# Fitting a nanobody to RNA polymerase subunit H

The site posed a problem of mixed chemistry: oily side chains, tyrosine rings and positive charges lay close together, and a binder had to cover the first two without stranding the third. The target was DNA-directed RNA polymerase subunit H from the DPANN group, and the binder was a 126-residue nanobody. Every structure and binding effect described here was predicted by computation, not measured.

Target sequence: MRGDMVEKKIDILKHVLVPKHQILSEKEKLQVLEEYNISPIQLPVIKSKDPIVKAMDAKIGDIIMILRKGPSGEYKYYRRVAD

Starting nanobody: QVQLQESGGGLVQAGGSLRLSCAASGSIYGFNIMGWYRQAPGKEREFVAGIHLVGNTEYADSVKGRFTISRDNAKNTVYLQMNSLKPEDTAVYYCAVIDRNDGDDEPGDESEYDYWGQGTQVTVSS

Predicted complex (target, then binder):
């Protein structure tokens, strides 16, 4: 039984441990930056080589909204694609 | 150099309110997370509340519904509005911040915080 694991069909964007990701439109990007009075450099980075970024076909400079679930419900988290 | 200055602590009767402030300076990224921890005599320091740069908040169960965290990104200042105070809220309250842009930061993970304030005493009399 060595190495015997329950194999499941994996799509990285649909994996149960991977939260929902969306690329913001240009209007949405500007709204987030203005709402929180921030510049893009302040956002946490996700690397352009990250498997999720590649799967979404996201580009450097895109802002990705990540829908996470916490004890108090769903919340939005934002990352900037960069090298 | 990052500097943190807490204010707003003091003595208040049970059922009363206080508002803590922490003015922060010296950030590179505008402090991805700002948070409050507290330590009562004879106890370990515990998480109270935290707020992300983009407004998401987390609270310890013991303070949910009574405390509200907020921040002003233009001033790099975090606030803790404490309502319906109880004697068990008596503690030294510490401001703490994370100034990074490269990780999954959790407001309740004490080990993630880079900088800590000196603390401000909150005493709630019965």
């Amino acid at each position: 039984m060595r190495g015997d694991m329950v194999e499941k069909k994996i799509d990285i964007l649909k994996h149960v441990l991977v939260p929902k990701h969306q690329i913001l439109s240009e209007k949405e990007k500007l709204q987030v930056l203005e709402e929180y009075n921030i510049s893009p450099i302040q956002l946490p980075v996700i690397k352009s080589k990250d498997p999720i970024v590649k799967a979404m076909d996201a580009k450097i400079g895109d802002i990705i909204m990540i829908l996470r679930k916490g004890p108090s419900g769903e919340y939005k988290y934002y990352r900037r694609v960069a090298d | 150099q990052v500097q943190l200055q807490e204010s707003g602590g003091g003595l208040v009767q049970a059922g009363g309110s206080l508002r803590l402030s922490c003015a922060a300076s010296g950030s590179i990224y505008g402090f991805n997370i700002m948070g409050w921890y507290r330590q009562a005599p004879g106890k370990e320091r515990e998480f109270v509340a935290g707020i992300h740069l983009v407004g998401n908040t987390e609270y310890a169960d013991s303070v949910k519904g009574r405390f509200t965290i907020s921040r002003d990104n233009a001033k790099n200042t975090v606030y803790l509005q404490m309502n319906s105070l109880k004697p068990e809220d008596t503690a030294v309250y510490y401001c703490a911040v994370i100034d990074r842009n490269d990780g999954d930061d959790e407001p309740g993970d004490e080990s993630e915080y880079d900088y800590w304030g000196q603390g401000t005493q909150v005493t709630v009399s019965s």

Numbering runs sequentially along each chain rather than by an antibody scheme. Substitutions were always in the nanobody, and each candidate was built from and compared with the current lead, initially the starting design.

## CDR2 and the target's tyrosines

The first candidate combined Leu53 to Met with Gly55 to Tyr. Leu53 had rested against the target's Ile38 and Gln42, while Gly55 grazed its Tyr36. The pair was computed to be unfavorable. No reliable pose emerged, though a ring replacing glycine could have crowded the loop.

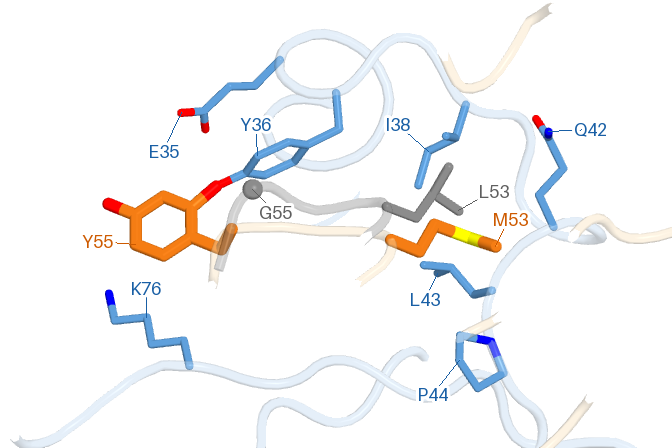
Leu53 to Met and Gly55 to Tyr near Tyr36, Ile38 and Gln42, with old side chains gray, new ones orange and target residues blue. Here and below, any dashes link polar atoms that lie close in one sampled model; some don't hold up in repeat predictions, and the text doesn't count them.

Val54 to Asp came with Asp105 to Lys in CDR3. Val54 had nestled against target Tyr36 and Tyr78, its backbone hydrogen-bonding to Tyr36; Asp105 only brushed target Tyr77. This candidate was expected to be a much weaker binder. Its placement was uncertain, but burying a carboxylate among rings would plausibly be costly.

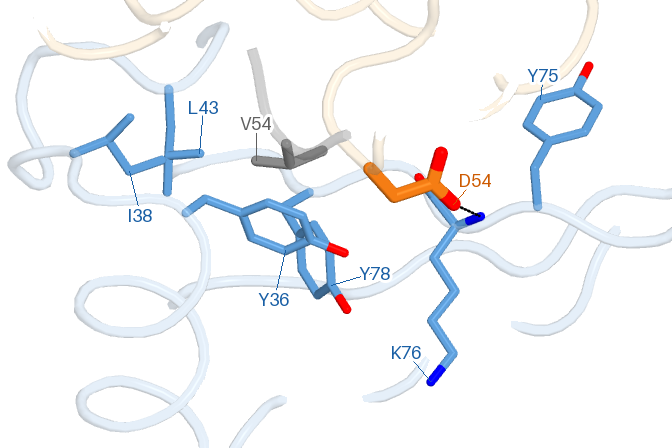
Val54 to Asp beside target Tyr36 and Tyr78.

Val54 to Ile changed the same ring contact, alongside Asn56 to Phe. Asn56 had lain against target Tyr75 and hydrogen-bonded to the Lys76 backbone. The result was inferior by the score and could not be placed with confidence. Phenylalanine cannot make asparagine's side-chain hydrogen bonds, which may have mattered.

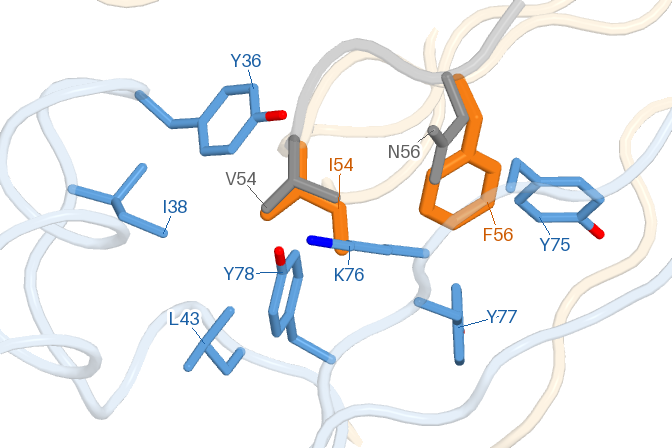
Val54 to Ile and Asn56 to Phe among target Tyr36, Tyr75, Lys76 and Tyr78.

Tyr29 to Ser, in CDR1, was paired with Leu53 to Val. Tyr29's backbone had bonded to target Gln42, which Leu53 also touched. A weaker binder was expected. Both side chains shrank, but without a dependable pose the cause stayed open.

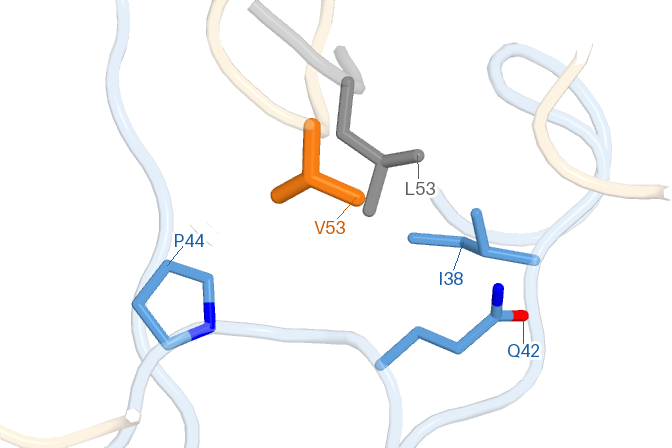
Leu53 to Val near target Ile38, Gln42 and Pro44.

His52 to Asp and Asn56 to Met replaced the residues lying against target Tyr77 and Tyr75, respectively. Together they were computed to be unfavorable, with no trustworthy geometry. Methionine, like phenylalanine, may have given up the bond to the target's Lys76 backbone.

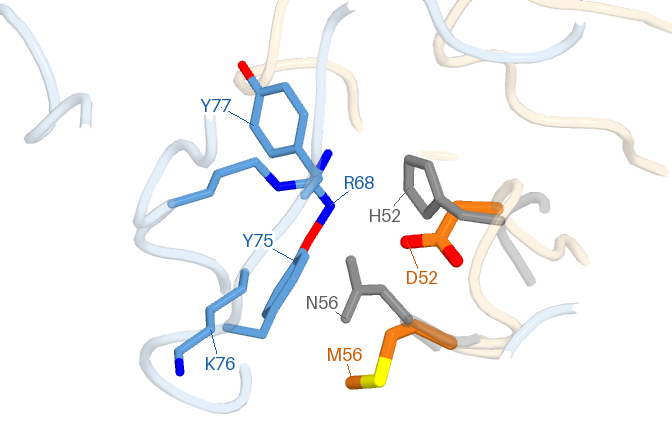
His52 to Asp and Asn56 to Met near target Arg68, Tyr75, Lys76 and Tyr77.

His52 to Arg and Leu53 to Ile altered the contacts with target Tyr77 and with Ile38 and Gln42. This candidate was superior by the score and became the current lead. Both new residues kept the old partners, and Arg52 also approached target Arg68, a like charge. Arginine's flat tip can lie well against a ring, and isoleucine may have fitted more snugly, but the contacts did not clearly explain the gain.

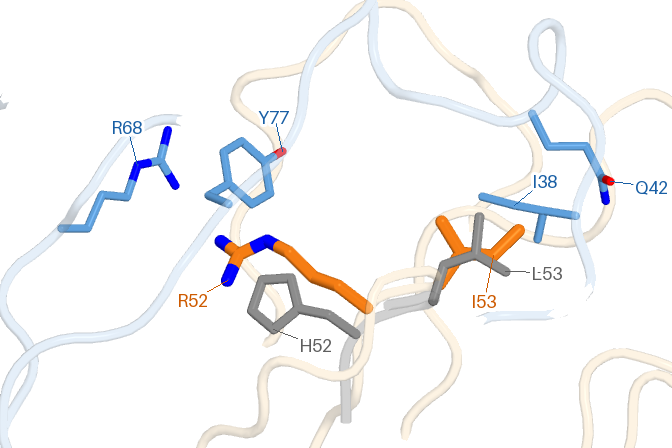
His52 to Arg and Leu53 to Ile with target Ile38, Gln42, Arg68 and Tyr77.

## The strand at Val45 and its surroundings

Asn101 to Val was joined by Asp105 to Tyr. Asn101 had hydrogen-bonded to the target's Ile41 backbone and paired backbone to backbone with Val45; Asp105 had no lasting partner. The candidate was expected to be a stronger binder, and both substitutions were carried forward. Val101 kept the backbone pairing and leaned on target Gln42 and Leu43, while Tyr105 found no stable contact. Added nonpolar packing was a plausible reason, although position 105 could have contributed indirectly.

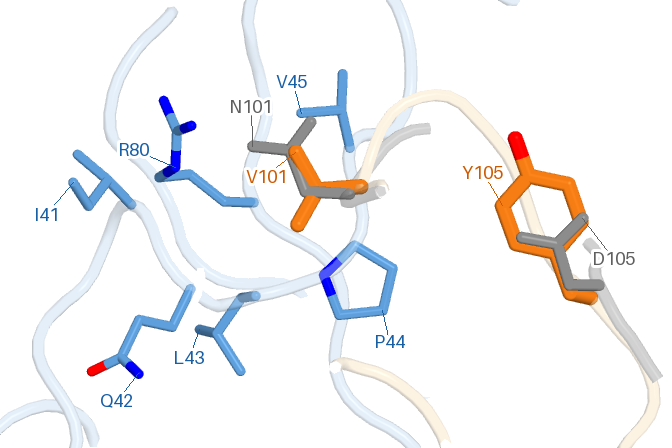
Asn101 to Val and Asp105 to Tyr, with target Ile41, Gln42, Leu43 and Val45.

Next came Arg52 to Tyr and Asp104 to Thr. Both old residues had touched target Tyr77, and Asp104 also hydrogen-bonded to it and formed a salt bridge with Arg68. The combination was computed to be unfavorable. Both replacements still met Tyr77, and Thr104 bonded to target Arg79, but the salt bridge was gone. That loss perhaps outweighed relief of the repulsion at position 52.

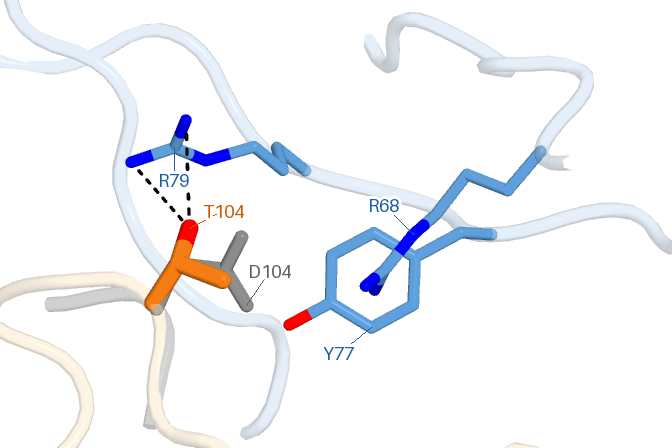
Asp104 to Thr near target Arg68, Tyr77 and Arg79.

Ile53 to Met and Val54 to Trp changed the residues covering target Ile38 and Gln42, and Tyr36, Tyr77 and Tyr78. By the score, this was inferior. Met53 kept its partners, while Trp54 additionally reached target Leu43, Pro44 and the Lys76 backbone, and binder Glu106 gained a salt bridge to Arg68. Binder Asn56, however, lost its bond to Lys76, suggesting that the extra bulk disturbed the loop.

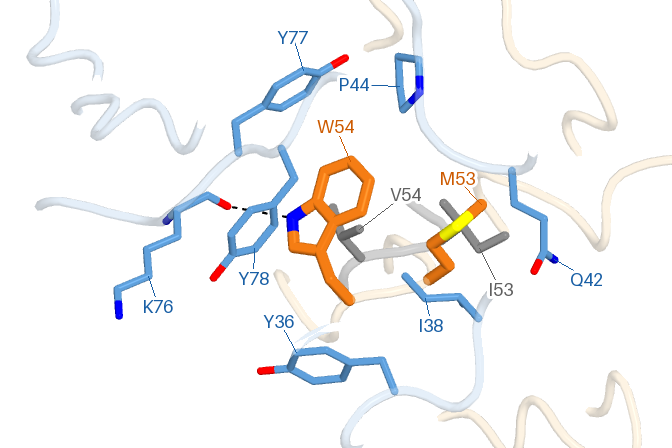
Ile53 to Met and Val54 to Trp against target Tyr36, Ile38, Pro44 and Tyr78.

Val101 to Pro and Asp104 to Asn changed both the packing on target Gln42 and Leu43 and the charge facing Arg68. The prediction was for a far weaker binder. Pro101 retained a backbone bond to Val45 but lost the packing, Asn104 traded its contacts for a hydrogen bond to target Arg79, and binder Tyr29 released Gln42. Scattered new contacts elsewhere apparently could not compensate.

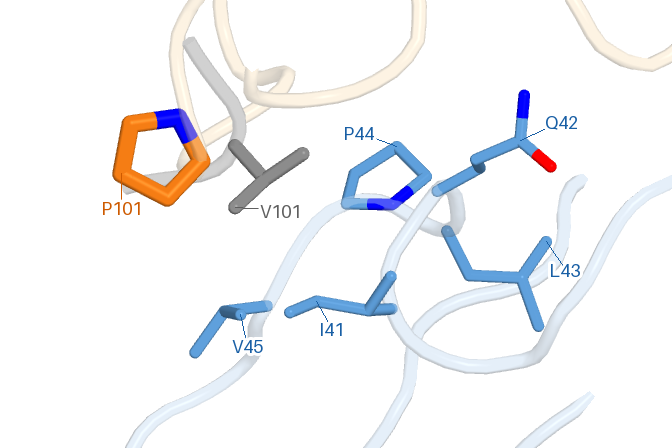
Val101 to Pro beside target Gln42, Leu43 and Val45.

## CDR1 and CDR3 around Gln42

Gly30 to Ser accompanied Val101 to Leu. Gly30 had skimmed target Gln42, and Val101 had rested on Gln42 and Leu43. This was computed to be strongly unfavorable. Ser30 still made little contact, and Leu101 exchanged Leu43 for Pro44 while keeping the Val45 pairing. Binder Tyr29 now touched Gln42 without its backbone bond, so losing glycine's flexibility may have reshaped CDR1.

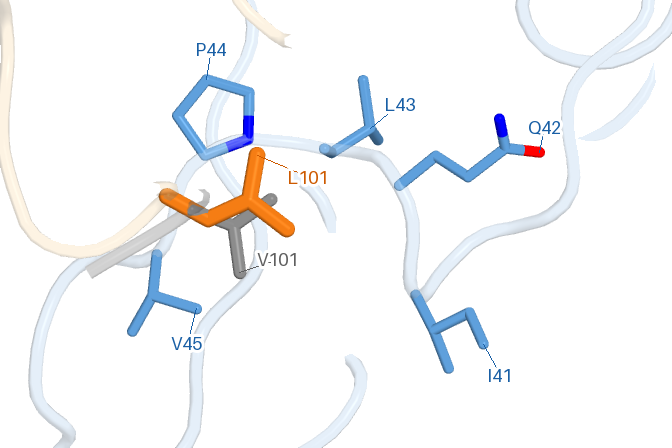
Val101 to Leu near target Gln42, Leu43, Pro44 and Val45.

Tyr29 to Thr changed the residue whose backbone bonded to target Gln42, and Gly103 to Met changed one that grazed Pro44 and Arg79. The candidate was inferior by the score. Thr29 lost the bond and Met103 made only glancing contacts, so an anchor seemed to have gone with little in return.

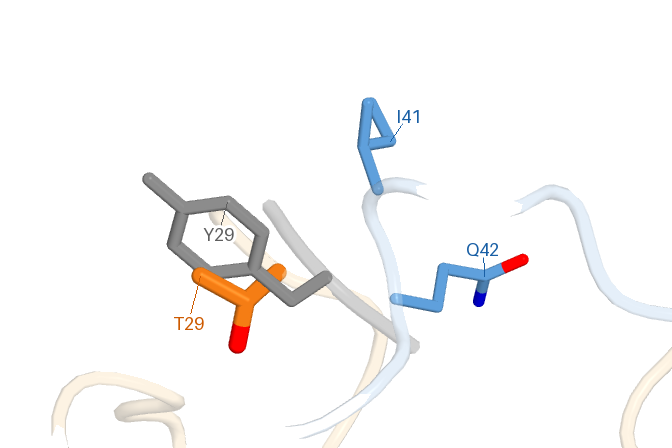
Tyr29 to Thr beside target Ile41 and Gln42.

Val101 to Leu returned, now with Asp102 to Tyr. Val101 had packed against target Gln42 and Leu43, whereas Asp102 had no consistent partner. This version was expected to be a stronger binder and took over as the current lead. Leu101 again met Gln42 and Pro44, and Tyr102 spread across target Val45, Lys47 and Asp83. Binder Ile53 and Asn73 gained packing, although Asp104 left Tyr77. Leucine's two outcomes suggested that its companion mattered: here, a ring covered new surface and removed a negative charge near Asp83.

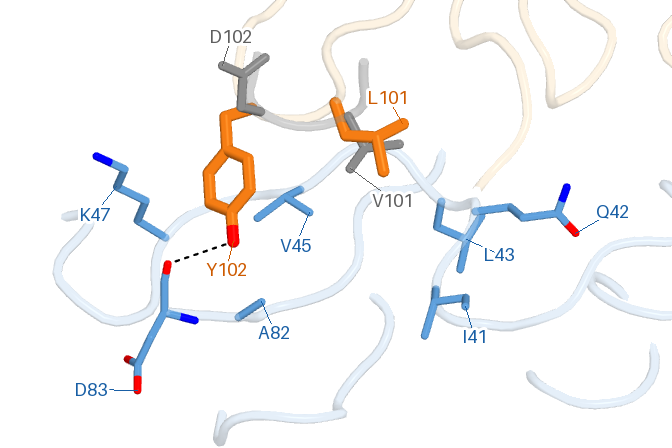
Val101 to Leu and Asp102 to Tyr with target Gln42, Val45, Lys47 and Asp83.

## The loops on either side of Pro44

Ile53 to Phe and Tyr102 to Ser replaced side chains resting on target Ile38 and Pro44, and on Val45, Lys47 and Asp83. The score placed this candidate far below the current lead, and no convincing pose was found. Phenylalanine may have been too bulky, or serine too small to cover its patch.

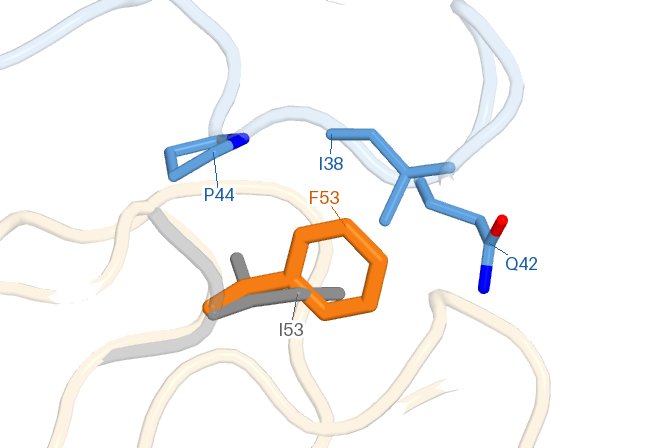
Ile53 to Phe, laid onto the earlier pose, near target Ile38, Gln42 and Pro44.

Ile53 to Lys changed the same nonpolar contact, while Asp104 to Ser replaced the partner of target Arg68. A much weaker binder was expected. The complex was unresolved, but adding a positive charge and removing a negative one probably suited this basic surface poorly.

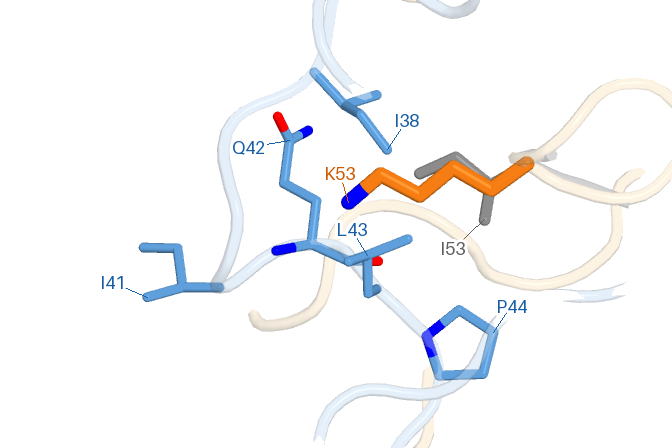
Ile53 to Lys, laid onto the earlier pose, near target Ile38 and Pro44.

Val54 to Thr and Leu101 to Ile affected the contacts with the target's tyrosine cluster and with Gln42 and Pro44. These modest changes were computed to be highly unfavorable, leaving no credible pose. Threonine may have pushed a hydroxyl into a nonpolar spot, although isoleucine's different branching could also have been responsible.

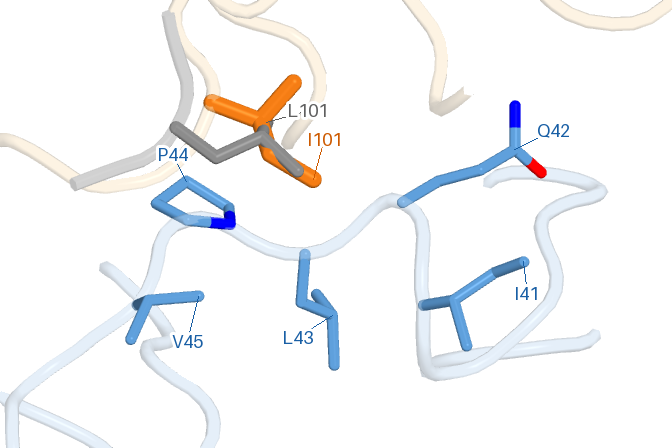
Leu101 to Ile, laid onto the earlier pose, beside target Gln42, Pro44 and Val45.

Asn56 to Gly came with Leu101 to Phe. Asn56 had held target Tyr75 and the Lys76 backbone, and Leu101 had covered Gln42 and Pro44. The outcome was inferior by the score. Phe101 added Leu43, but Gly56 barely reached its neighbors, binder Val54 lost its bond to Tyr36, and Tyr102 left Asp83. The larger ring apparently did not repay a looser CDR2.

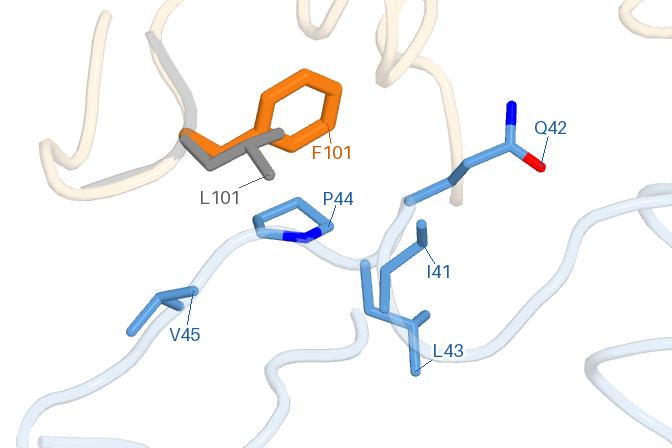
Leu101 to Phe against target Gln42, Leu43 and Pro44.

Val54 to Gly and Gly55 to Ala altered the residues covering target Tyr36, Tyr77 and Tyr78 and skimming Tyr36. This candidate was expected to be a far weaker binder and had no well-defined placement. Removing valine probably left a gap, and alanine may have strained the turn.

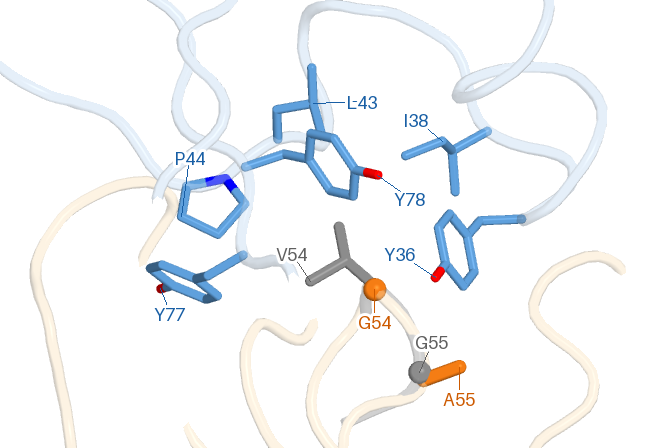
Val54 to Gly and Gly55 to Ala, laid onto the earlier pose, near target Tyr36, Tyr77 and Tyr78.

## The interface as a whole

The best design carried Arg52, Ile53, Leu101, Tyr102 and Tyr105. It was far superior to the start by the score, with a moderately confident predicted interface.

Final nanobody: QVQLQESGGGLVQAGGSLRLSCAASGSIYGFNIMGWYRQAPGKEREFVAGIRIVGNTEYADSVKGRFTISRDNAKNTVYLQMNSLKPEDTAVYYCAVIDRLYGDYEPGDESEYDYWGQGTQVTVSS

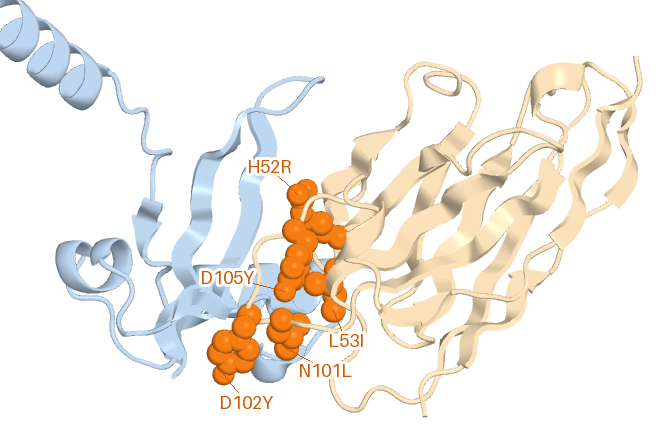
The final complex, with the target pale blue, the nanobody pale orange and side chains differing from the start as orange spheres.

Because substitutions came in pairs, preferences at single positions remained inferences. The predictions favored moderately sized nonpolar side chains in the binder: Ile53 against target Ile38 and Pro44, Val54 against the tyrosines, and Leu101 against Gln42 and Pro44. They also favored an aromatic at 102 over target Val45 and Lys47, Arg52 on Tyr77, and an acid at 104 facing Arg68.

The favored designs kept hydrogen bonds from binder Tyr29 to Gln42, Val54 and Asn73 to Tyr36, Asn56 to Lys76, and position 101 to Val45. The predictions argued against charge or large rings at 53 and 54, polar residues or glycine at 54, proline at 101, and replacing Asn56, Asp104 or the glycines at 30 and 55.